Researcher: The target is a BLUF domain-containing protein from Lacimicrobium: MTQQRLYQLIYISDATGPVTQTILDDIAIQAKIYNAGVQITGRLLATDKHFIQVLEGGKGEVEALMGKISEDKRHHNLRILSRGPVVGREFSQWSMGVKGYLDEQEQQDMIQILNMYGANHSYSEEQVEALYFLIQKA

The starting minibinder is: MKKPLTTEQKARGIILYAAYDKAAKDEEKKEAFLEYLREMSDEDYDSFLWGARILRKFERGRRRRQ

In silico complex, binder last:
């Protein structure tokens, strides 16, 4: 592996309107095209009310993408949960892995947990670790 | 026991299981966490068990695609 300093950023945000599968598909297409071009990998979880995303890549590239993300009108009230250097990629198989928890019966526990976290304005270290753990495993 | 967990209790279970998973990478830290679990309330312990079960379901689903 080339000795490159990787940067990771995690944020949560509020959806501007109800999130639909069509919205998630559009995000996935746009993210795959952009992220591959700048060697960013990551994962996005969404409910009907919130987006939760992790980004991995070079620091300059991640910060530039965050500028674009913060201007996206599909969400608002963006809160950075964590950012900093990491030693390796956790999501190397995806330019952006997108997973929606939109209203299926077997997803109700996860929808409720993610929406409860999304209603918070601030987050403890334990909550950030739990959200990151869910992003890795869900 | 038969009463379903609340959303808050389930979210607590995710926190507890994530902490366990992080600690489990180091045998000494794992033992310290298990000792902490023995001293926590019955409610927290039930939450932890729920978190463990739900996350193992995710692991099984992923393995089938290998």
């Amino acid at each position: 592996m080339t000795q490159q300093r990787l940067y990771q950023l995690i944020y949560i945000s509020d959806a501007t309107g109800p999130v639909t599968q069509t919205i998630l598909d559009d995000i996935a297409i746009q993210a795959k095209i952009y992220n591959a071009g700048v060697q960013i990998t990551g994962r996005l979880l969404a409910t009907d009310k919130h987006f939760i995303q992790v980004l991995e890549g070079g620091k300059g590239e991640v910060e530039a993408l965050m500028g674009k993300i913060s201007e996206d009108k599909r969400h608002h009230n963006l809160r950075i949960l964590s950012r900093g250097p990491v030693v390796g990629r956790e999501f190397s198989q995806w330019s952006m892995g997108v997973k929606g928890y939109l209203d299926e019966q077997e997803q109700q526990d996860m929808i409720q947990i993610l929406n409860m976290y999304g209603a918070n304005h601030s987050y403890s270290e334990e909550q950030v670790e739990a959200l990151y753990f869910l992003i890795q495993k869900a | 026991m038969k009463k379903p967990l609340t959303t808050e209790q389930k979210a607590r279970g995710i926190i507890l299981y994530a902490a366990y998973d992080k600690a489990a990478k180091d045998e000494e830290k794992k033992e310290a966490f298990l000792e902490y679990l023995r001293e926590m309330s019955d409610e927290d312990y039930d939450s932890f068990l729920w978190g463990a079960r739900i996350l193992r379901k995710f692991e099984r689903g992923r393995r089938r695609r290998q």

Where do they meet?

Modeller: Binder helices 1 and 3 face a mostly helical target patch, where hydrophobic M110, I113, M116, F133 and L134 lie among charged D109, E126, E129 and K137. Residues numbered above 66 are the target's; the rest are the binder's unless specified. Every structure and outcome here is computed, not measured.

Researcher: The starting design is the reference until a trial beats it. T7 hydrogen-bonds to Q112 and touches I113 and M116, while K22 salt-bridges E129. Does T to N at position 7, with K to N at 22, disrupt association?

Modeller: Yes, predicted association is disrupted. No reliable pose emerges, so explanations are guesses, but asparagine lacks both threonine's methyl group and lysine's charge.

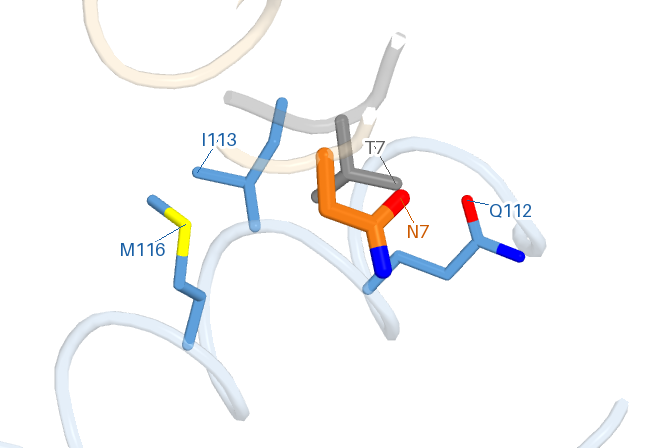
T to N at 7 near Q112, I113 and M116, with the old side chain gray, the new orange and target residues blue. In every panel, a dashed line is a polar contact in that particular model; the discussion ignores those that don't recur across predictions.

Researcher: Can you tell me whether T to R at 7 and K to I at 22, replacing those same residues, damage the interface?

Modeller: Yes, modelled binding suffers. Placement is again uncertain; losing the E129 salt bridge may contribute.

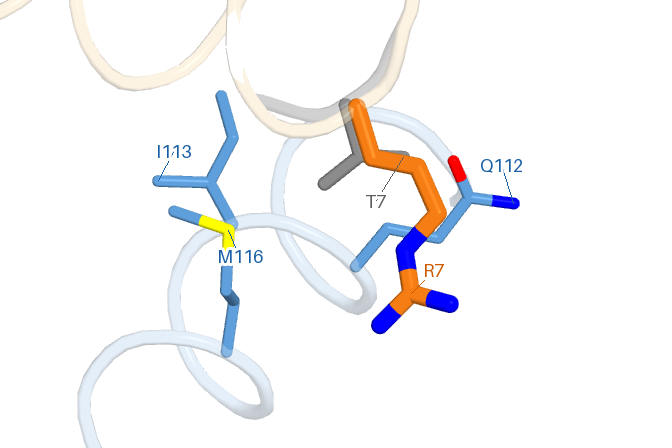
T to R at 7, overlaid on the reference pose near Q112, I113 and M116.

Researcher: R12 salt-bridges E126, and A18 touches F133. R to Y at 12, A to I at 18: good idea or bad?

Modeller: Bad; predicted binding drops, leaving no dependable pose. Tyrosine forfeits the charge, and branched isoleucine may crowd F133.

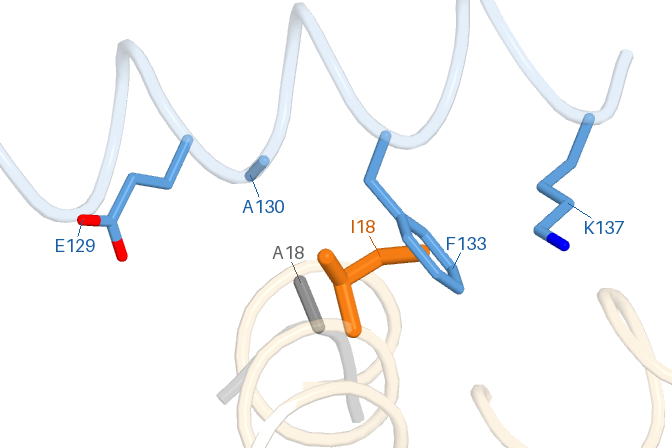
A to I at 18, overlaid on the reference pose near E129 and F133.

Researcher: E8 grazes M116, and I15 rests against E126. Do E to V at 8 and I to K at 15 disrupt association?

Modeller: Yes, in the prediction. The new contacts are unresolved, so why lysine brings no rescue near acidic E126 is unclear.

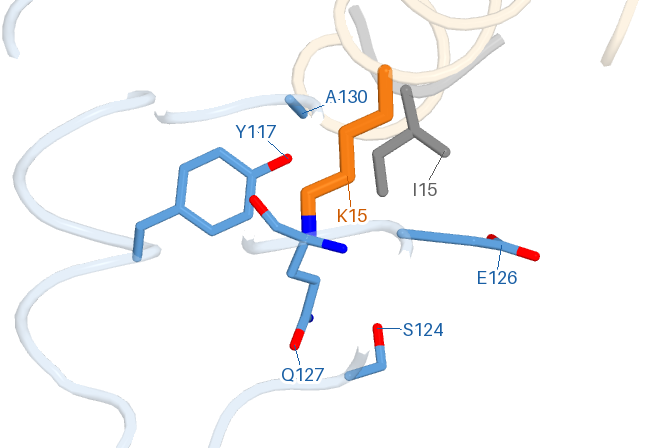
I to K at 15, overlaid on the reference pose near Y117 and E126.

Researcher: K10 salt-bridges D109 and touches I113; K22 pairs with E129. Would K to E at 10 and K to Y at 22 damage the interface?

Modeller: Yes, binding is expected to suffer. The pose is uncertain, plausibly because both salt bridges go and glutamate repels D109.

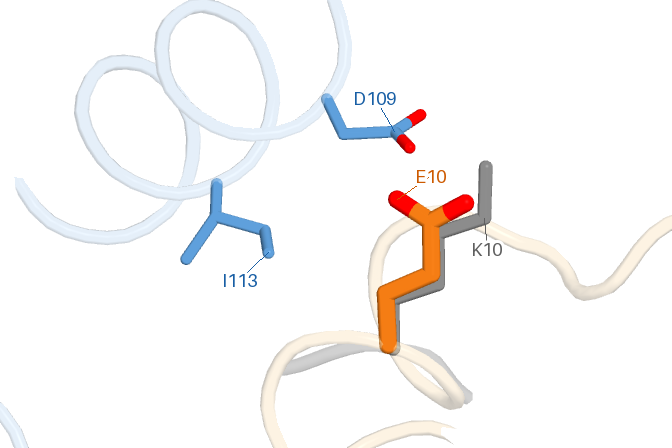
K to E at 10, overlaid on the reference pose near D109 and I113.

Researcher: E8 borders M116, K10 pairs with D109, and L55 touches F133. E to D at 8, K to H at 10, L to N at 55: good or bad?

Modeller: Bad; computed binding drops, with no settled arrangement. Lost charge pairing or hydrophobic cover could be responsible.

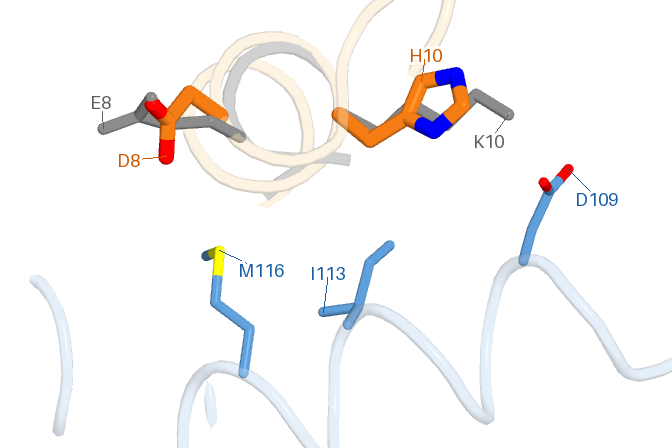
K to H at 10 and E to D at 8, overlaid on the reference pose near D109 and M116.

Researcher: A11 sits against I113 and Y117. Does A to D at 11, with K to M at 22, E129's partner, disrupt association?

Modeller: Yes, predicted association weakens. The geometry is unresolved, but burying aspartate among hydrophobic residues is probably costly.

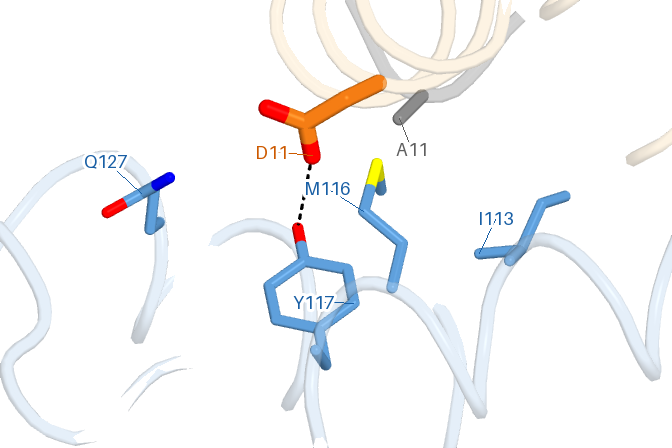
A to D at 11 near I113, M116 and Y117.

Researcher: Y17 and A18 both touch F133. Would Y to G at 17 and A to K at 18 damage the interface?

Modeller: Yes, modelled binding suffers, without a trustworthy pose. Glycine removes the ring and may loosen helix 1.

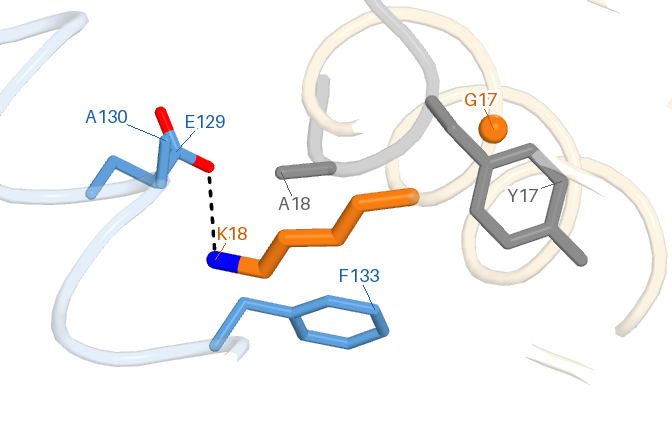
Y to G at 17 and A to K at 18 near E129 and F133.

Researcher: R12 pairs with E126. R62 hydrogen-bonds to Q136's backbone and touches K137, near the target's like-charged R43. R to H at 12, R to Q at 62: good or bad?

Modeller: Neither, really. Predicted binding holds about steady, and the reference stays. Both new residues lack lasting contacts; relieved repulsion might offset that.

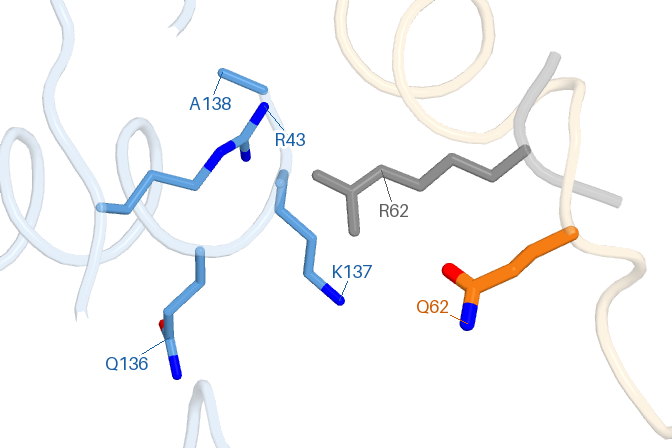
R to Q at 62 near target R43, Q136 and K137.

Researcher: I54 has no stable contact, and E59 salt-bridges K137. Do I to F at 54 and E to Y at 59 disrupt association?

Modeller: No, predicted association is promoted, and this becomes the reference. F54 reaches D109 and M110, while Y59 lies against K137. The larger ring at 54 plausibly fills space that isoleucine leaves empty, though the substitutions aren't separated.

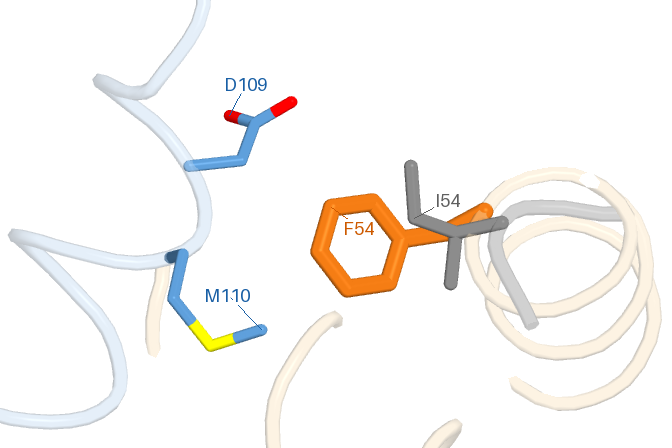
I to F at 54 near D109 and M110.

Researcher: E8 now leans on M116, and D21 on F133. Would E to A at 8 and D to L at 21 damage the interface?

Modeller: Yes, binding is expected to suffer. L21 still meets F133, but A8 only grazes M116. The R12–E126, Y17–F133 and K10–I113 contacts disappear, suggesting helix 1 sits less snugly.

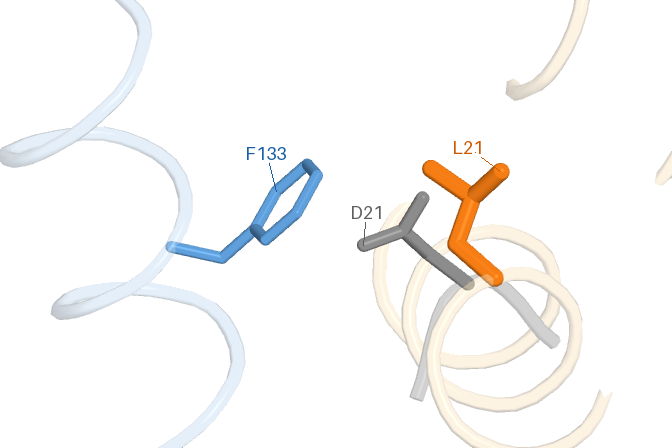
D to L at 21 near F133.

Researcher: A18 touches F133; F58 touches M110, K137 and A138. A to H at 18, F to L at 58: good or bad?

Modeller: Good; predicted affinity rises, and both carry forward. L58 keeps those partners, while H18 spans F133 and E129. That reach may help outweigh losses elsewhere, including R12's salt bridge.

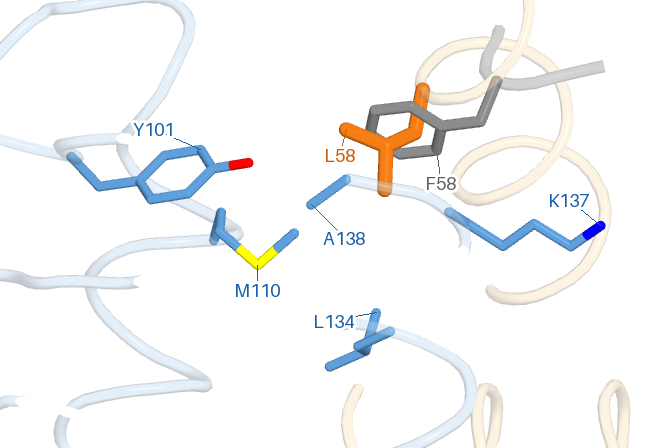
F to L at 58 near M110, K137 and A138.

Researcher: A11 now just brushes M116, I15 meets E126 and A130, and L55 meets F133 and K137. Do A to V at 11, I to Y at 15 and L to I at 55 disrupt association?

Modeller: No, modelled association improves, giving a new reference. V11 nestles against I113, M116 and Y117, Y15 lies along E126 and E129, and I55 keeps leucine's partners. R12's bridge returns, though T7's hydrogen bond goes. Fuller hydrophobic packing probably contributes.

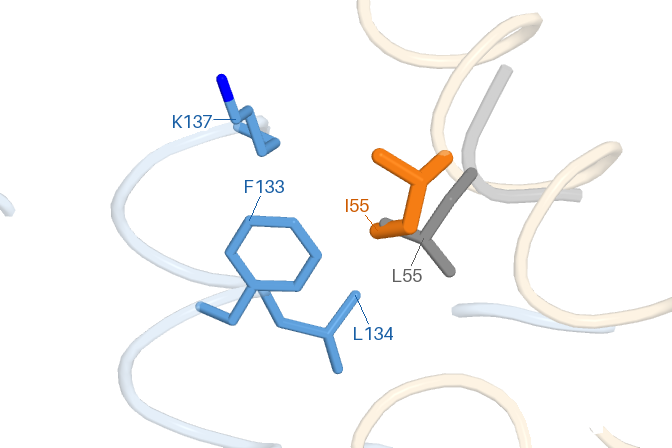
L to I at 55 near F133 and K137.

Researcher: V11 occupies that hydrophobic cluster, and R62 bonds to Q136. Would V to A at 11 and R to Q at 62 damage the interface?

Modeller: Yes, predicted binding suffers. Both replacements only skim the target. Since Q62 also appears in a neutral trial, losing valine's bulk is the likelier cause.

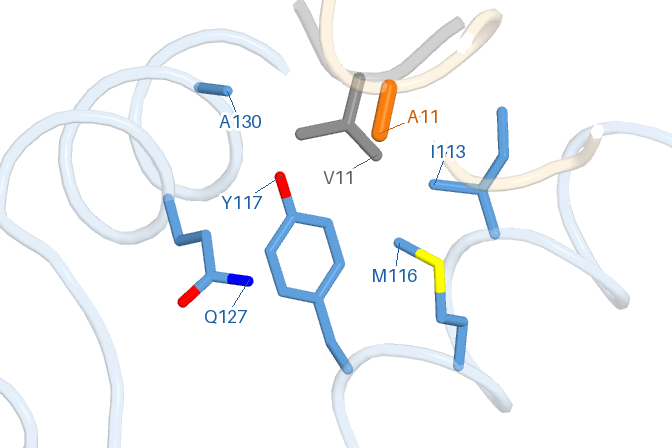
V to A at 11 near I113, M116 and Y117.

Researcher: Y17 touches F133, while Y59 now scarcely reaches K137. Y to R at 17, Y to E at 59: good or bad?

Modeller: Good; computed affinity rises, and this becomes the reference. R17 still rests on F133, and E59 restores the K137 salt bridge. E129 gains a hydrogen bond from H18 and a salt bridge from K22. Better polar pairing may explain the gain.

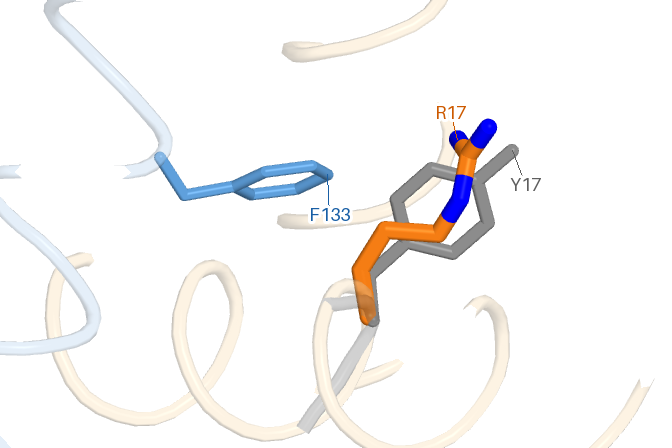
Y to R at 17 near F133.

Researcher: K10 pairs with D109, R17 touches F133, and R62 contacts Q136 through A138. Do K to E at 10, R to E at 17 and R to A at 62 disrupt association?

Modeller: Yes, predicted association is disrupted. E17 retains F133, but E10 faces like-charged D109, A62 hardly reaches the target, and H18 loses E129. Added negative charge probably suits these acidic neighbours poorly.

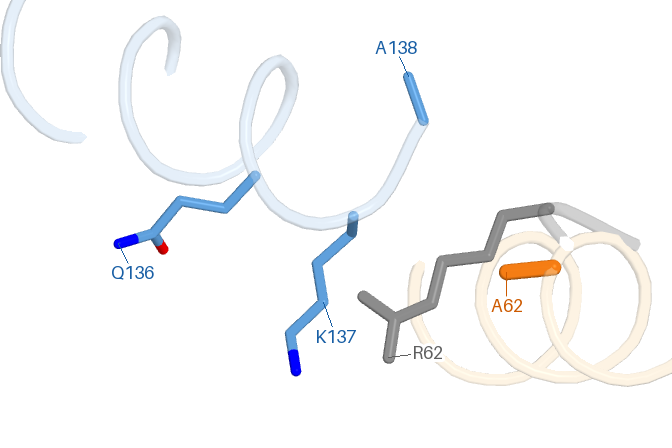
R to A at 62 near Q136, K137 and A138.

Researcher: I55 touches F133 and K137, and E59 salt-bridges K137. Would I to E at 55 and E to Y at 59 damage the interface?

Modeller: Yes, modelled binding suffers severely. Both positions lose K137, and E55 sits against F133. Y59 also occurs in an improved design, so I suspect mainly the charge beside that hydrophobic ring.

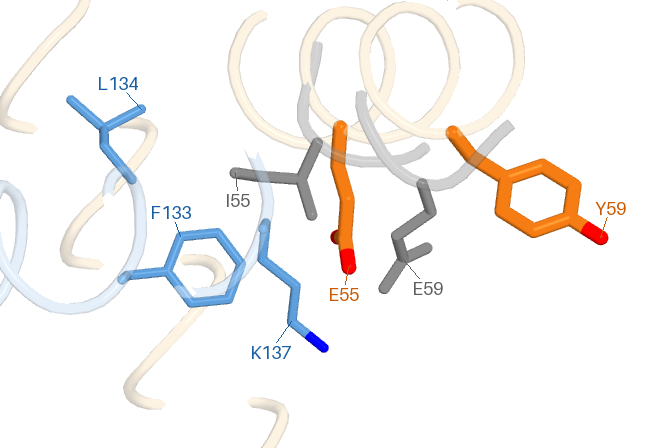
I to E at 55 and E to Y at 59 near F133, L134 and K137.

Researcher: F54 contacts D109, M110, I113 and L134; R62 holds Q136 through A138. F to V at 54, R to M at 62: good or bad?

Modeller: Bad; predicted binding drops. V54 seems too short to keep contact, and L58 loses M110. M62 touches K137 but cannot supply arginine's hydrogen bond.

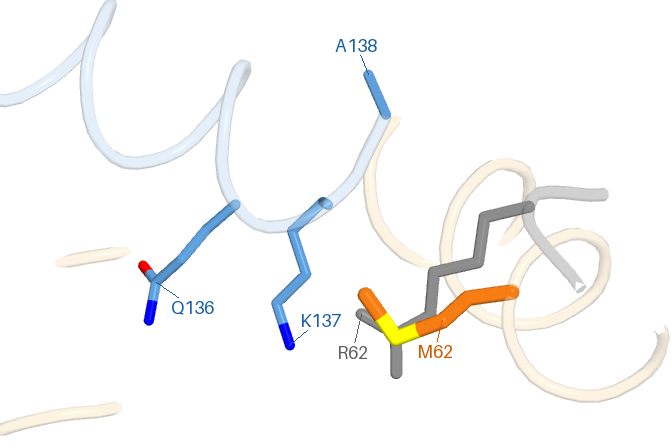
R to M at 62 near Q136, K137 and A138.

Researcher: T7 touches I113 and M116, and E59 pairs with K137. Do T to R at 7 and E to Q at 59 disrupt association?

Modeller: Yes, computed association weakens. R7 meets Q112 and M116, V11 loses I113, and Q59 touches K137 without a salt bridge. Both lost packing and lost charge may matter.

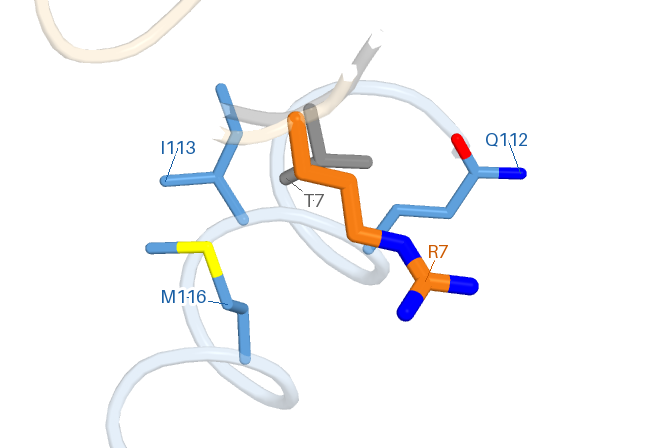
T to R at 7 near Q112, I113 and M116.

Researcher: Which design is best overall?

Modeller: The reference carrying V11, Y15, R17, H18, F54, I55 and L58, with E59 restored, is predicted to bind far better than the start: MKKPLTTEQKVRGIYLRHAYDKAAKDEEKKEAFLEYLREMSDEDYDSFLWGARFIRKLERGRRRRQ

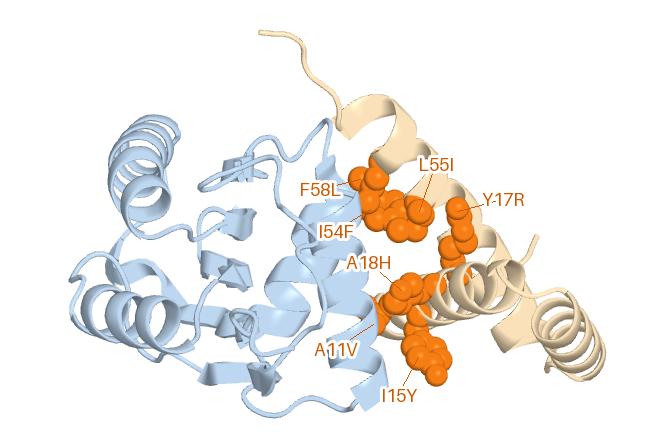
The final complex, with the target pale blue, the binder pale orange and side chains differing from the start as orange spheres.

Researcher: What does this target want from a binder?

Modeller: Substitutions come in groups, so individual roles are inferred. The predictions favor a filled hydrophobic centre: valine at 11 against I113, M116 and Y117, an aromatic ring at 54 reaching M110 and L134, and aliphatic side chains at 55 and 58. The unchanged I14 and W50 add packing, while Y15, R17 and H18 cover E126, E129 and F133.

Around that centre, they favor complementary charges: K10 with D109, R12 with E126, K22 with E129 and E59 with K137, plus hydrogen-bond donors at 18 and, less certainly, 62. They disfavor acids at 10, 11 or 55, smaller side chains at 11 or 54, glycine at 17, and asparagine or arginine replacing T7.